Mutations in a minibinder against Large polyvalent protein associated domain-containing protein

The target is Large polyvalent protein associated domain-containing protein.

Target sequence: MGRITYNTNEEKKMAYISTDEVKEIRKELKETFPNLKFSVKKDHHSSVNVSIVKGDVDFADIFREENNSVDYAQINPYHTEFYGDKKELFEKIVSIIKTAPAKAVNGQAWYNNSDAQIDYFDTAYYISLSVGRWNKPYERSN

Starting binder sequence: QSSEIERIVRLIRRIIRRLKRRGLAPKERLRNLFFRAKEKLYEAFPDFDDKYVRMFDDIADEIDR

A model of the two together, with the target as the first chain:
């Protein structure tokens, strides 16, 4: 039996994340990492933007060799294995972003059933992860 | 490798600008195209450079205008 969606009459699916789902991500990040401050924001209803904005963790190895005046780096949520000593930190953060939304009323965990070869895109929501923000660098506490 | 990423980013920007200028797609569709392109670059290039992500941020701001 082939895979047939149970739709339903030309329903178009677009990536979407609710305010309640974003709240669950924010809550679990705060509980799991009390030593870090996060900015967790919905972006155009289809993406969640998570930034580590302040904390006691040294991210110098994550920032490039010439970036001391801009303490900012985008983190690849699909390939965390290349972040050295920070691999486990970013893996846990990404795991929370992907699973915490299931705790919201009518929420669900992240999924990605997209297949670009046939121009098929079915992603629950998009994820952006950074240390610092563009124009607002990471602040090392104390 | 980095020149390939740069060509792809510039192409995506050109396409989005054309679609927006011609009124051929609503903002929501342009945002979805932007996010899908960003996701593909992350999957294909583990070292997707912060410089290229900045170029994407400029596109996102432009879509919202």
């Amino acid at each position: 039996m082939g895979r047939i969606t149970y739709n339903t009459n030309e329903e178009k699916k677009m990536a979407y994340i609710s305010t309640d789902e974003v709240k669950e991500i924010r809550k679990e990040l705060k509980e799991t990492f009390p030593n870090l401050k996060f900015s967790v924001k919905k972006d155009h209803h289809s993406s969640v933007n998570v930034s580590i904005v302040k904390g006691d963790v040294d991210f110098a190895d994550i920032f490039r060799e010439e970036n001391n005046s801009v303490d900012y780096a985008q983190i690849n949520p699909y390939h965390t294995e290349f972040y050295g000593d920070k691999k486990e930190l970013f893996e846990k953060i990404v795991s929370i972003i992907k699973t915490a939304p299931a705790k919201a009323v009518n929420g669900q965990a992240w999924y990605n059933n997209s297949d670009a070869q046939i121009d098929y895109f079915d992603t629950a929501y998009y994820i952006s992860l950074s240390v610092g923000r563009w124009n607002k660098p990471y602040e090392r506490s104390n | 490798q980095s020149s390939e990423i740069e060509r792809i980013v510039r192409l995506i920007r050109r396409i989005i600008r054309r679609l927006k200028r011609r009124g051929l797609a609503p903002k929501e569709r342009l945002r979805n195209l932007f996010f899908r392109a960003k996701e593909k670059l992350y999957e294909a290039f583990p070292d997707f450079d912060d410089k290229y992500v900045r170029m994407f941020d400029d596109i996102a701001d432009e879509i919202d205008r």

Every binding outcome below comes from a computed assessment of a modelled structure, not from measurement.

Mutant 1 changes Arg36 to His, Lys38 to Arg and Tyr42 to Glu in binder helix 2, and Arg54 to Glu in helix 3. In the starting design, Arg36 rests on target Phe121 and Tyr126, Lys38 grazes target Gln74 and Ser128, and Arg54 meets target Trp134. Tyr42 hydrogen bonds to target Gln74 and lies against Asn76, Pro77 and Tyr78. Predicted binding is reduced, and the starting design remains the current lead. The mutant cannot be placed reliably, though trading a packed ring for a carboxylate is one plausible cost.

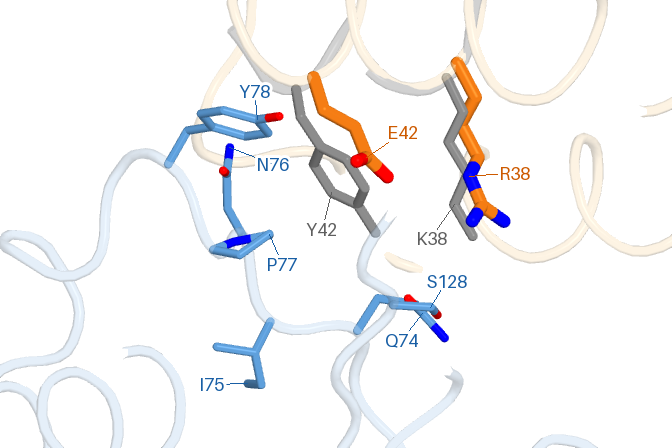
Tyr42 to Glu and Lys38 to Arg are overlaid on the earlier pose, with old side chains gray, new ones orange, and target residues including Gln74 and Tyr78 blue. The close-ups each come from a single predicted structure, whose polar contacts are dashed; a bond that most other predictions lack is treated as absent in the text.

Mutant 2 carries Arg31 to Lys in helix 2, Phe45 to Arg in the following loop and Asp64 to Gln in helix 3. Arg31 and Asp64 both hydrogen bond to target His44, while Phe45 lightly touches target Asn76. The result is a predicted loss. Disturbed bonding to His44 may contribute, but the modelled pose is too uncertain to tell.

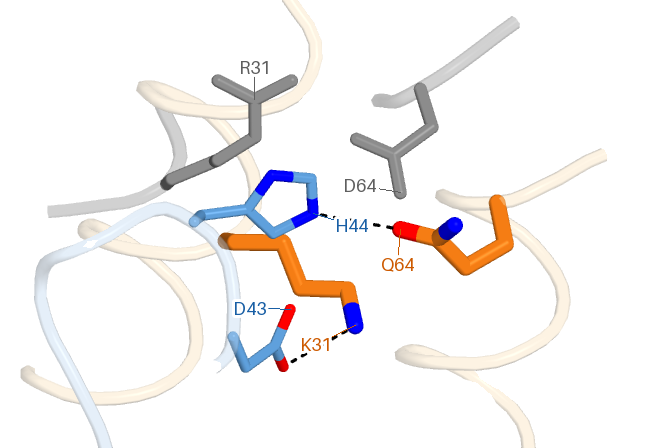
Arg31 to Lys and Asp64 to Gln appear beside target Asp43 and His44.

Mutant 3 combines Arg36 to Tyr, Glu39 to Tyr and Arg54 to Lys. The arginines lie on the target's aromatic rings, and Glu39, in helix 2, hydrogen bonds to target Tyr78 and Asn112. The set is computed to be unfavorable. No dependable pose emerges, so crowding by the new rings is only a conjecture.

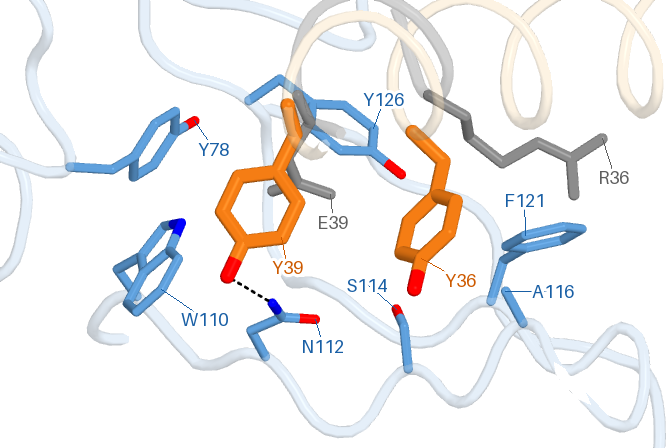
Glu39 to Tyr and Arg36 to Tyr are shown near target Tyr78, Asn112, Phe121 and Tyr126.

Mutant 4 introduces Asn32 to Tyr, Tyr42 to Gln and Arg54 to Ser. Asn32, in helix 2, touches target Met14 and hydrogen bonds to target Tyr126; Tyr42 and Arg54 cover the target's Asn76 loop and Trp134, respectively. Predicted binding is reduced. The smaller residues at 42 and 54 may sacrifice packing, although there is no trustworthy pose to confirm this.

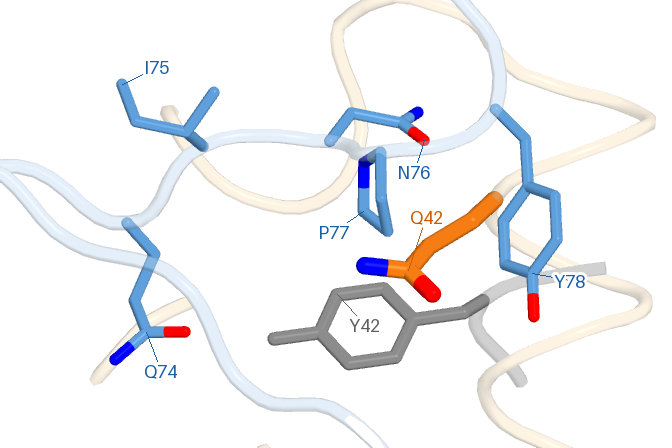
Tyr42 to Gln is shown with target Gln74 through Tyr78.

Mutant 5 changes only Arg36 to Glu, at the position lying on target Phe121 and Tyr126. This brings a predicted gain, and the mutant becomes the current lead. Glu36 keeps the aromatic contacts and adds hydrogen bonds to target Ser114, Thr123 and Tyr126, whose hydroxyl groups probably suit a carboxylate acceptor better than arginine. Elsewhere, binder Asp47 reaches target Phe82, and binder Glu39 loses its bond to target Asn112.

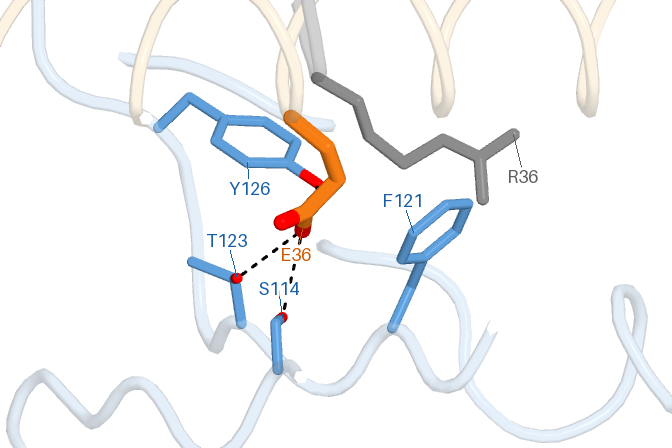
Arg36 to Glu is drawn among target Ser114, Phe121, Thr123 and Tyr126.

Mutant 6 adds Glu39 to Gln, Tyr42 to Met and Asp64 to Glu. The old side chains hydrogen bond to target Tyr78, Gln74 and His44, respectively. Predicted binding is improved, and all three mutations are kept. Gln39 bonds to target Thr123 as well as Tyr78. Met42 gives up the Gln74 bond but still packs against target Asn76 and Tyr78, while Glu64 only brushes His44. Binder Glu43 gains a hydrogen bond to target Asn112, and binder Asp47 a salt bridge to target Arg64. A neutral amide may fit better than another acid beside binder Glu36, but its contribution is not isolated.

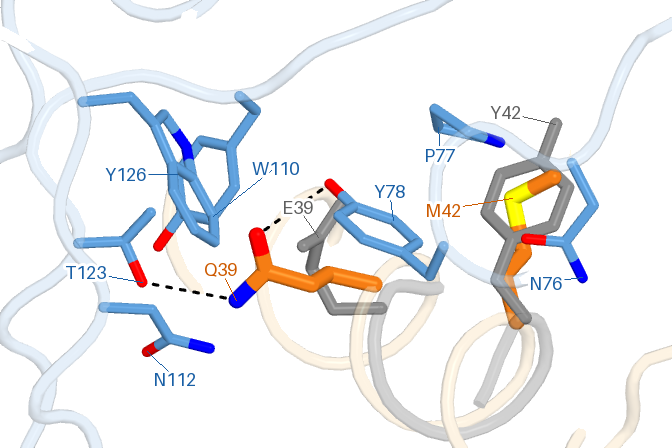
Tyr42 to Met and Glu39 to Gln appear with target Asn76, Tyr78, Thr123 and Tyr126.

Mutant 7 alters helix 2 with Glu28 to Leu, Glu36 to Asp and Gln39 to Met. Glu28 touches target Met14, and the other two supply the hydrogen bonds around target Thr123. A large predicted loss follows. Asp36 no longer bonds to target Ser114 or Thr123, Met39 packs without hydrogen bonding, and Leu28 merely skims target His44. The likely explanation is that aspartate is too short, and methionine too nonpolar, to sustain the network.

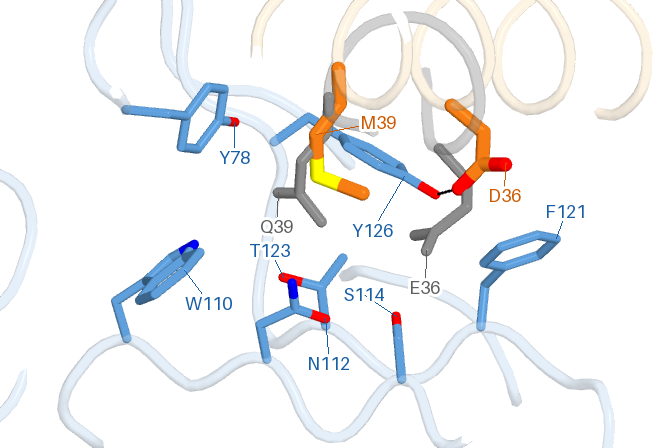
Gln39 to Met and Glu36 to Asp are shown with target Tyr78, Ser114, Thr123 and Tyr126.

Mutant 8 has Leu33 to Gln in helix 2, Asp47 to Ser and Phe48 to Gln in the loop, and Asp57 to Phe in helix 3. Leu33 rests on target Phe121, Asp47 pairs with target Arg64, Phe48 grazes target Arg64 and Asn76, and Asp57 has no stable partner. The combination is computed to be unfavorable. The binder shifts and Phe57 meets target Gln74, but Gln33 leaves Phe121 and Ser47 cannot keep the salt bridge. These losses may outweigh the contacts gained in the new pose.

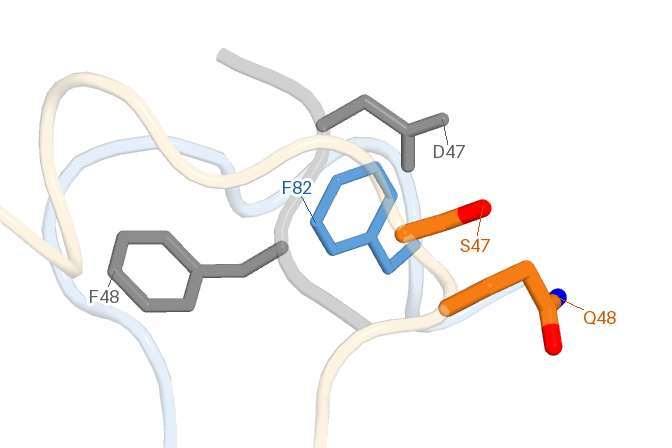
Phe48 to Gln and Asp47 to Ser appear near target Phe82, with the old binder overlaid on the new pose.

Mutant 9 makes Val9 to Ile in helix 1, Asp47 to Phe in the loop and Asp50 to Asn in helix 3. Val9 has no regular target contact, Asp47 pairs with target Arg64, and Asp50 lightly touches target Arg64 and Asn67. Predicted binding is improved, making this the current lead. Phe47 settles on target Phe82, and Asn50 hydrogen bonds to the target backbone at Tyr72 and Gln74, while Ile9 stays off the interface. Either new interaction could compensate for the lost salt bridge.

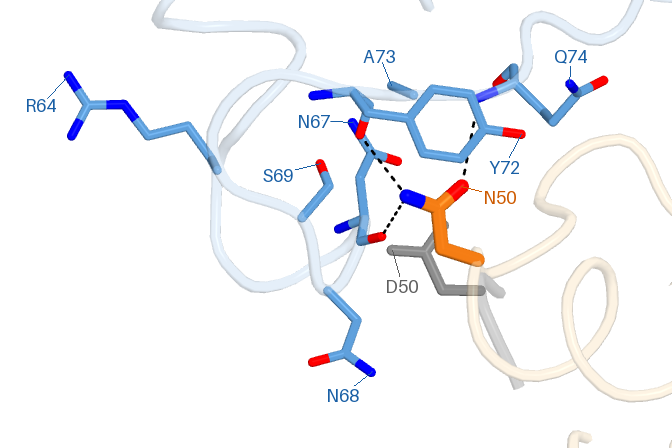
Asp50 to Asn is shown with target Arg64, Asn67, Tyr72 and Gln74.

Mutant 10 carries Arg29 to Glu and Asn32 to Asp in helix 2, with Asp49 to Asn in the loop. Arg29 brushes target Thr8, Asn32 lies on target Met14, and Asp49 skims target Glu66 through Asn68. Predicted binding is essentially unchanged, and the current lead stands. Glu29 and Asp32 both contact Met14 and Asn49 remains peripheral, suggesting little net change at the interface.

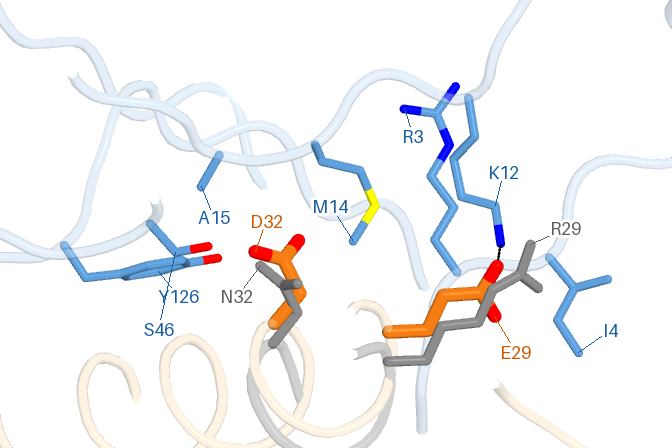
Asn32 to Asp and Arg29 to Glu are drawn near target Lys12, Met14 and Tyr126.

Mutant 11 introduces Phe35 to Arg and Lys38 to Gln in helix 2, plus Asp57 to Asn. Only Phe35 has consistent partners, namely target Asp43, Ser46, Ser47 and Tyr126. The set is computed to be favorable and is carried forward. Arg35 forms a salt bridge with Asp43 while still lying on Tyr126. Gln38 remains free and Asn57 just reaches target Trp134, so the charge pair is the likeliest, though not isolated, cause.

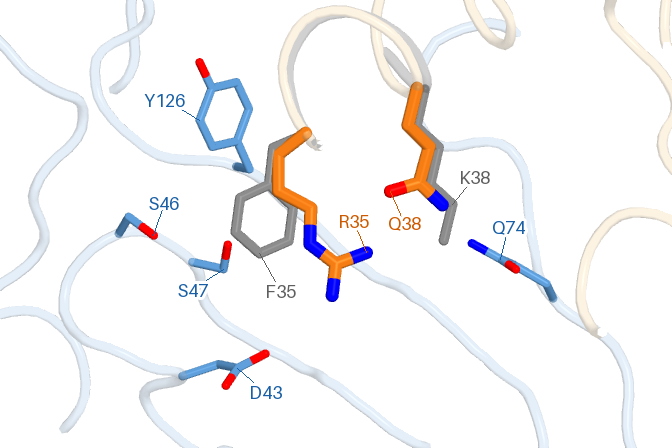
Phe35 to Arg and Lys38 to Gln appear with target Asp43, Ser47, Gln74 and Tyr126.

Mutant 12 is Asp49 to Asn alone, at a loop position that now rests against target Glu66. Predicted binding stays about the same, and the mutation is not retained. Asn49 touches Glu66 more lightly, which suggests that neither this contact nor the charge matters much.

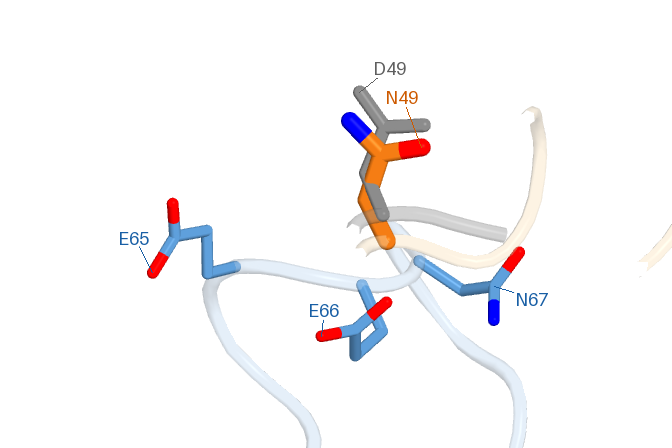
Asp49 to Asn is shown beside target Glu65, Glu66 and Asn67.

Mutant 13 combines Arg29 to Glu, Asn32 to Asp and Arg35 to Phe. Arg29 and Asn32 lie on target Met14, Asn32 also meets target Tyr126 and bonds to the target's Ala15 backbone, and Arg35 pairs with target Asp43. The outcome is a predicted loss. Glu29 loosens from Met14, Asp32 bonds to target Ser46 instead of Ala15, and Phe35 packs without a salt bridge. Because the first two mutations were tolerated in mutant 10, removal of Arg35 is the probable cause.

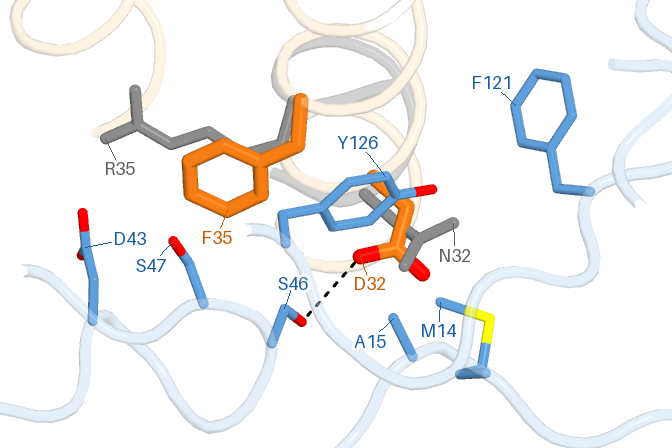
Asn32 to Asp and Arg35 to Phe are drawn with target Met14, Ala15, Asp43 and Ser46.

Mutant 14 contains Arg21 to Glu, Arg29 to Glu, Asn32 to Asp and Arg35 to Tyr. Arg21, in helix 1, has no lasting target contact, while the others engage target Met14, Ala15, Asp43 and Tyr126 as before. Predicted binding is reduced. Tyr35 hydrogen bonds to Asp43 and Asp32 keeps the Ala15 bond, so a neutral hydrogen bond at 35 seems an inadequate substitute for the charge pair.

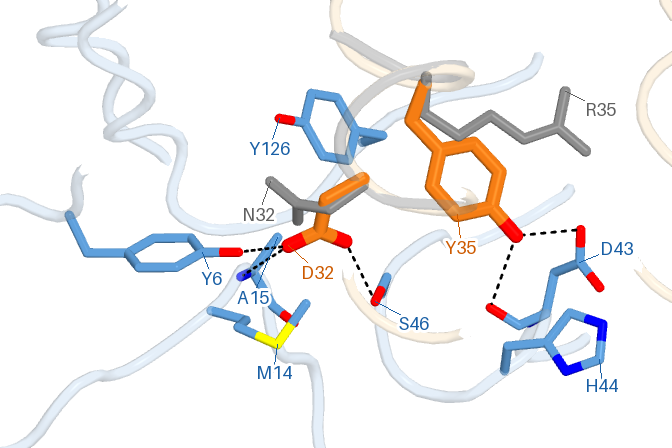
Asn32 to Asp and Arg35 to Tyr appear near target Ala15, Asp43, Ser46 and Tyr126.

Mutant 15 makes Glu36 to Arg, Phe45 to Lys and Val53 to Ile. Glu36 bonds to target Ser114, Thr123 and Tyr126, Phe45 has a backbone hydrogen bond to target Asn76, and Val53, in helix 3, touches target Tyr72, Gln74 and Trp134. The set is computed to be strongly unfavorable. Lys45 preserves the backbone bond and Ile53 most of the packing, whereas Arg36 retains only contact with target Phe121. Together with mutant 5, this points to the lost glutamate hydrogen bonds.

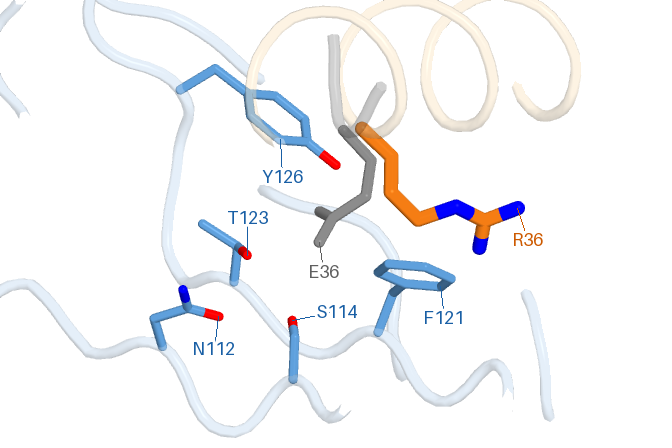
Glu36 to Arg is shown among target Ser114, Phe121, Thr123 and Tyr126.

Mutant 16 changes Asp49 to Phe, Arg54 to Leu and Glu64 to Lys, at positions lying against target Glu66, Trp134 and His44, respectively. Predicted binding is sharply reduced. Phe49 and Leu54 keep their partners, but Lys64 leaves His44, and binder Asn32 loses its bond to target Ala15 and its packing on target Tyr126. Charge reversal near His44 may be responsible, although the contacts do not fully explain so large an effect.

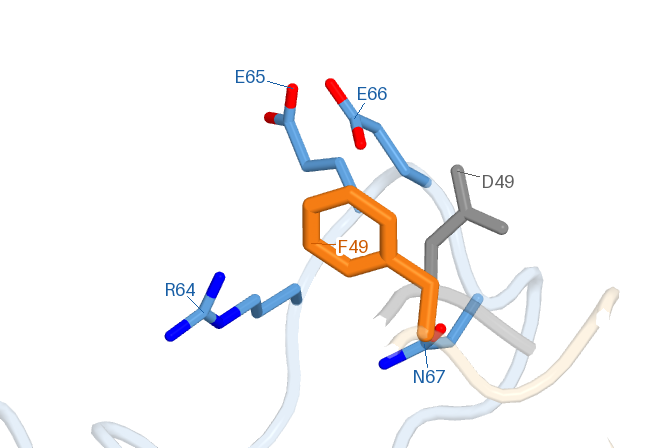
Asp49 to Phe is drawn beside target Arg64 through Asn67.

Mutant 17 combines Arg21 to Glu, Arg29 to Glu, Asp49 to Asn and, in helix 3, Tyr52 to His. Arg29 rests on target Met14 and Asp49 on target Glu66, while the other two lack steady partners. There is a predicted gain, and this becomes the current lead. Both contacts persist, and Glu29 adds a salt bridge to target Lys12. That bridge may help, but it did not form in earlier Glu29 mutants, and indirect effects of the accompanying mutations cannot be excluded.

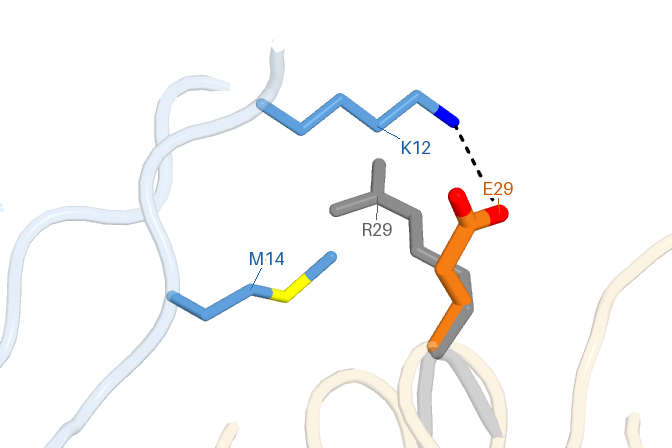
Arg29 to Glu is shown with target Lys12 and Met14.

Mutant 18 introduces Arg31 to Ser, Glu36 to Ile and Met42 to Pro. Arg31 lies on target His44, Glu36 bonds to the target's hydroxyl cluster, and Met42 meets target Asn76 and Tyr78. The predicted loss is large. No reliable pose is obtained, but isoleucine cannot make the glutamate's hydrogen bonds, and proline may distort helix 2.

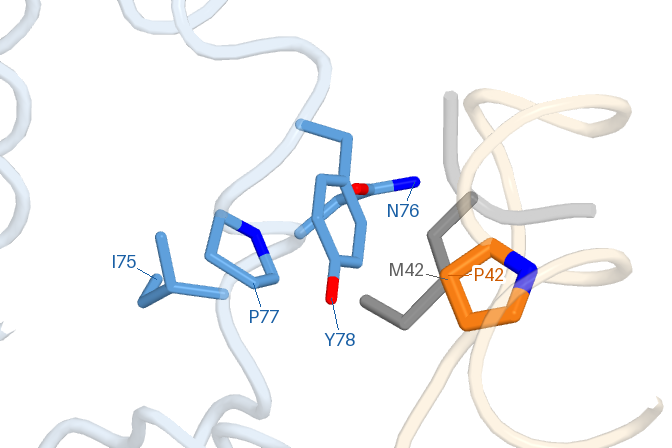
Met42 to Pro appears with target Ile75 through Tyr78.

The best design is mutant 17, which also inherits the mutations of mutants 5, 6, 9 and 11. Its predicted binding is greatly improved over the start, and its interface is modelled with confidence.

Final binder sequence: QSSEIERIIRLIRRIIRRLKERGLAPKEELRNLFREAQQKLMEAFPFFNNKHVRMFNDIADEIER

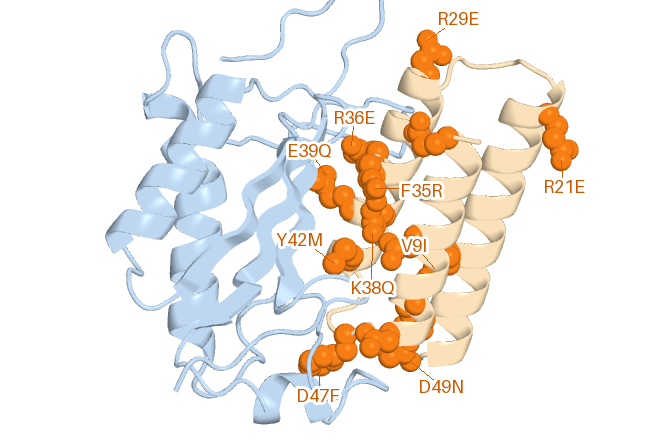
The final complex shows the target in pale blue and the binder in pale orange, with side chains that differ from the start as orange spheres.

The predictions favor an interface carried by binder helix 2, with side chains that lie on the target's aromatic rings while reaching polar partners. Glu36 has the clearest support, bonding to target Ser114, Thr123 and Tyr126. Evidence from combined mutations favors an amide at 39 for target Tyr78 and Thr123, arginine at 35 for target Asp43 and, more tentatively, glutamate at 29 for target Lys12. Around these, the best design places nonpolar Leu33, Met42 and Phe47 on target Phe121, Tyr78 and Phe82, respectively. It also keeps Val53 and Arg54 on target Trp134, and Arg31 and Glu64 beside target His44. The predictions disfavor arginine at 36 and, judging from grouped mutations, a shorter or nonpolar residue there, an aromatic replacement for Arg35, methionine or tyrosine at 39, glutamate, glutamine or proline at 42, and lysine at 64.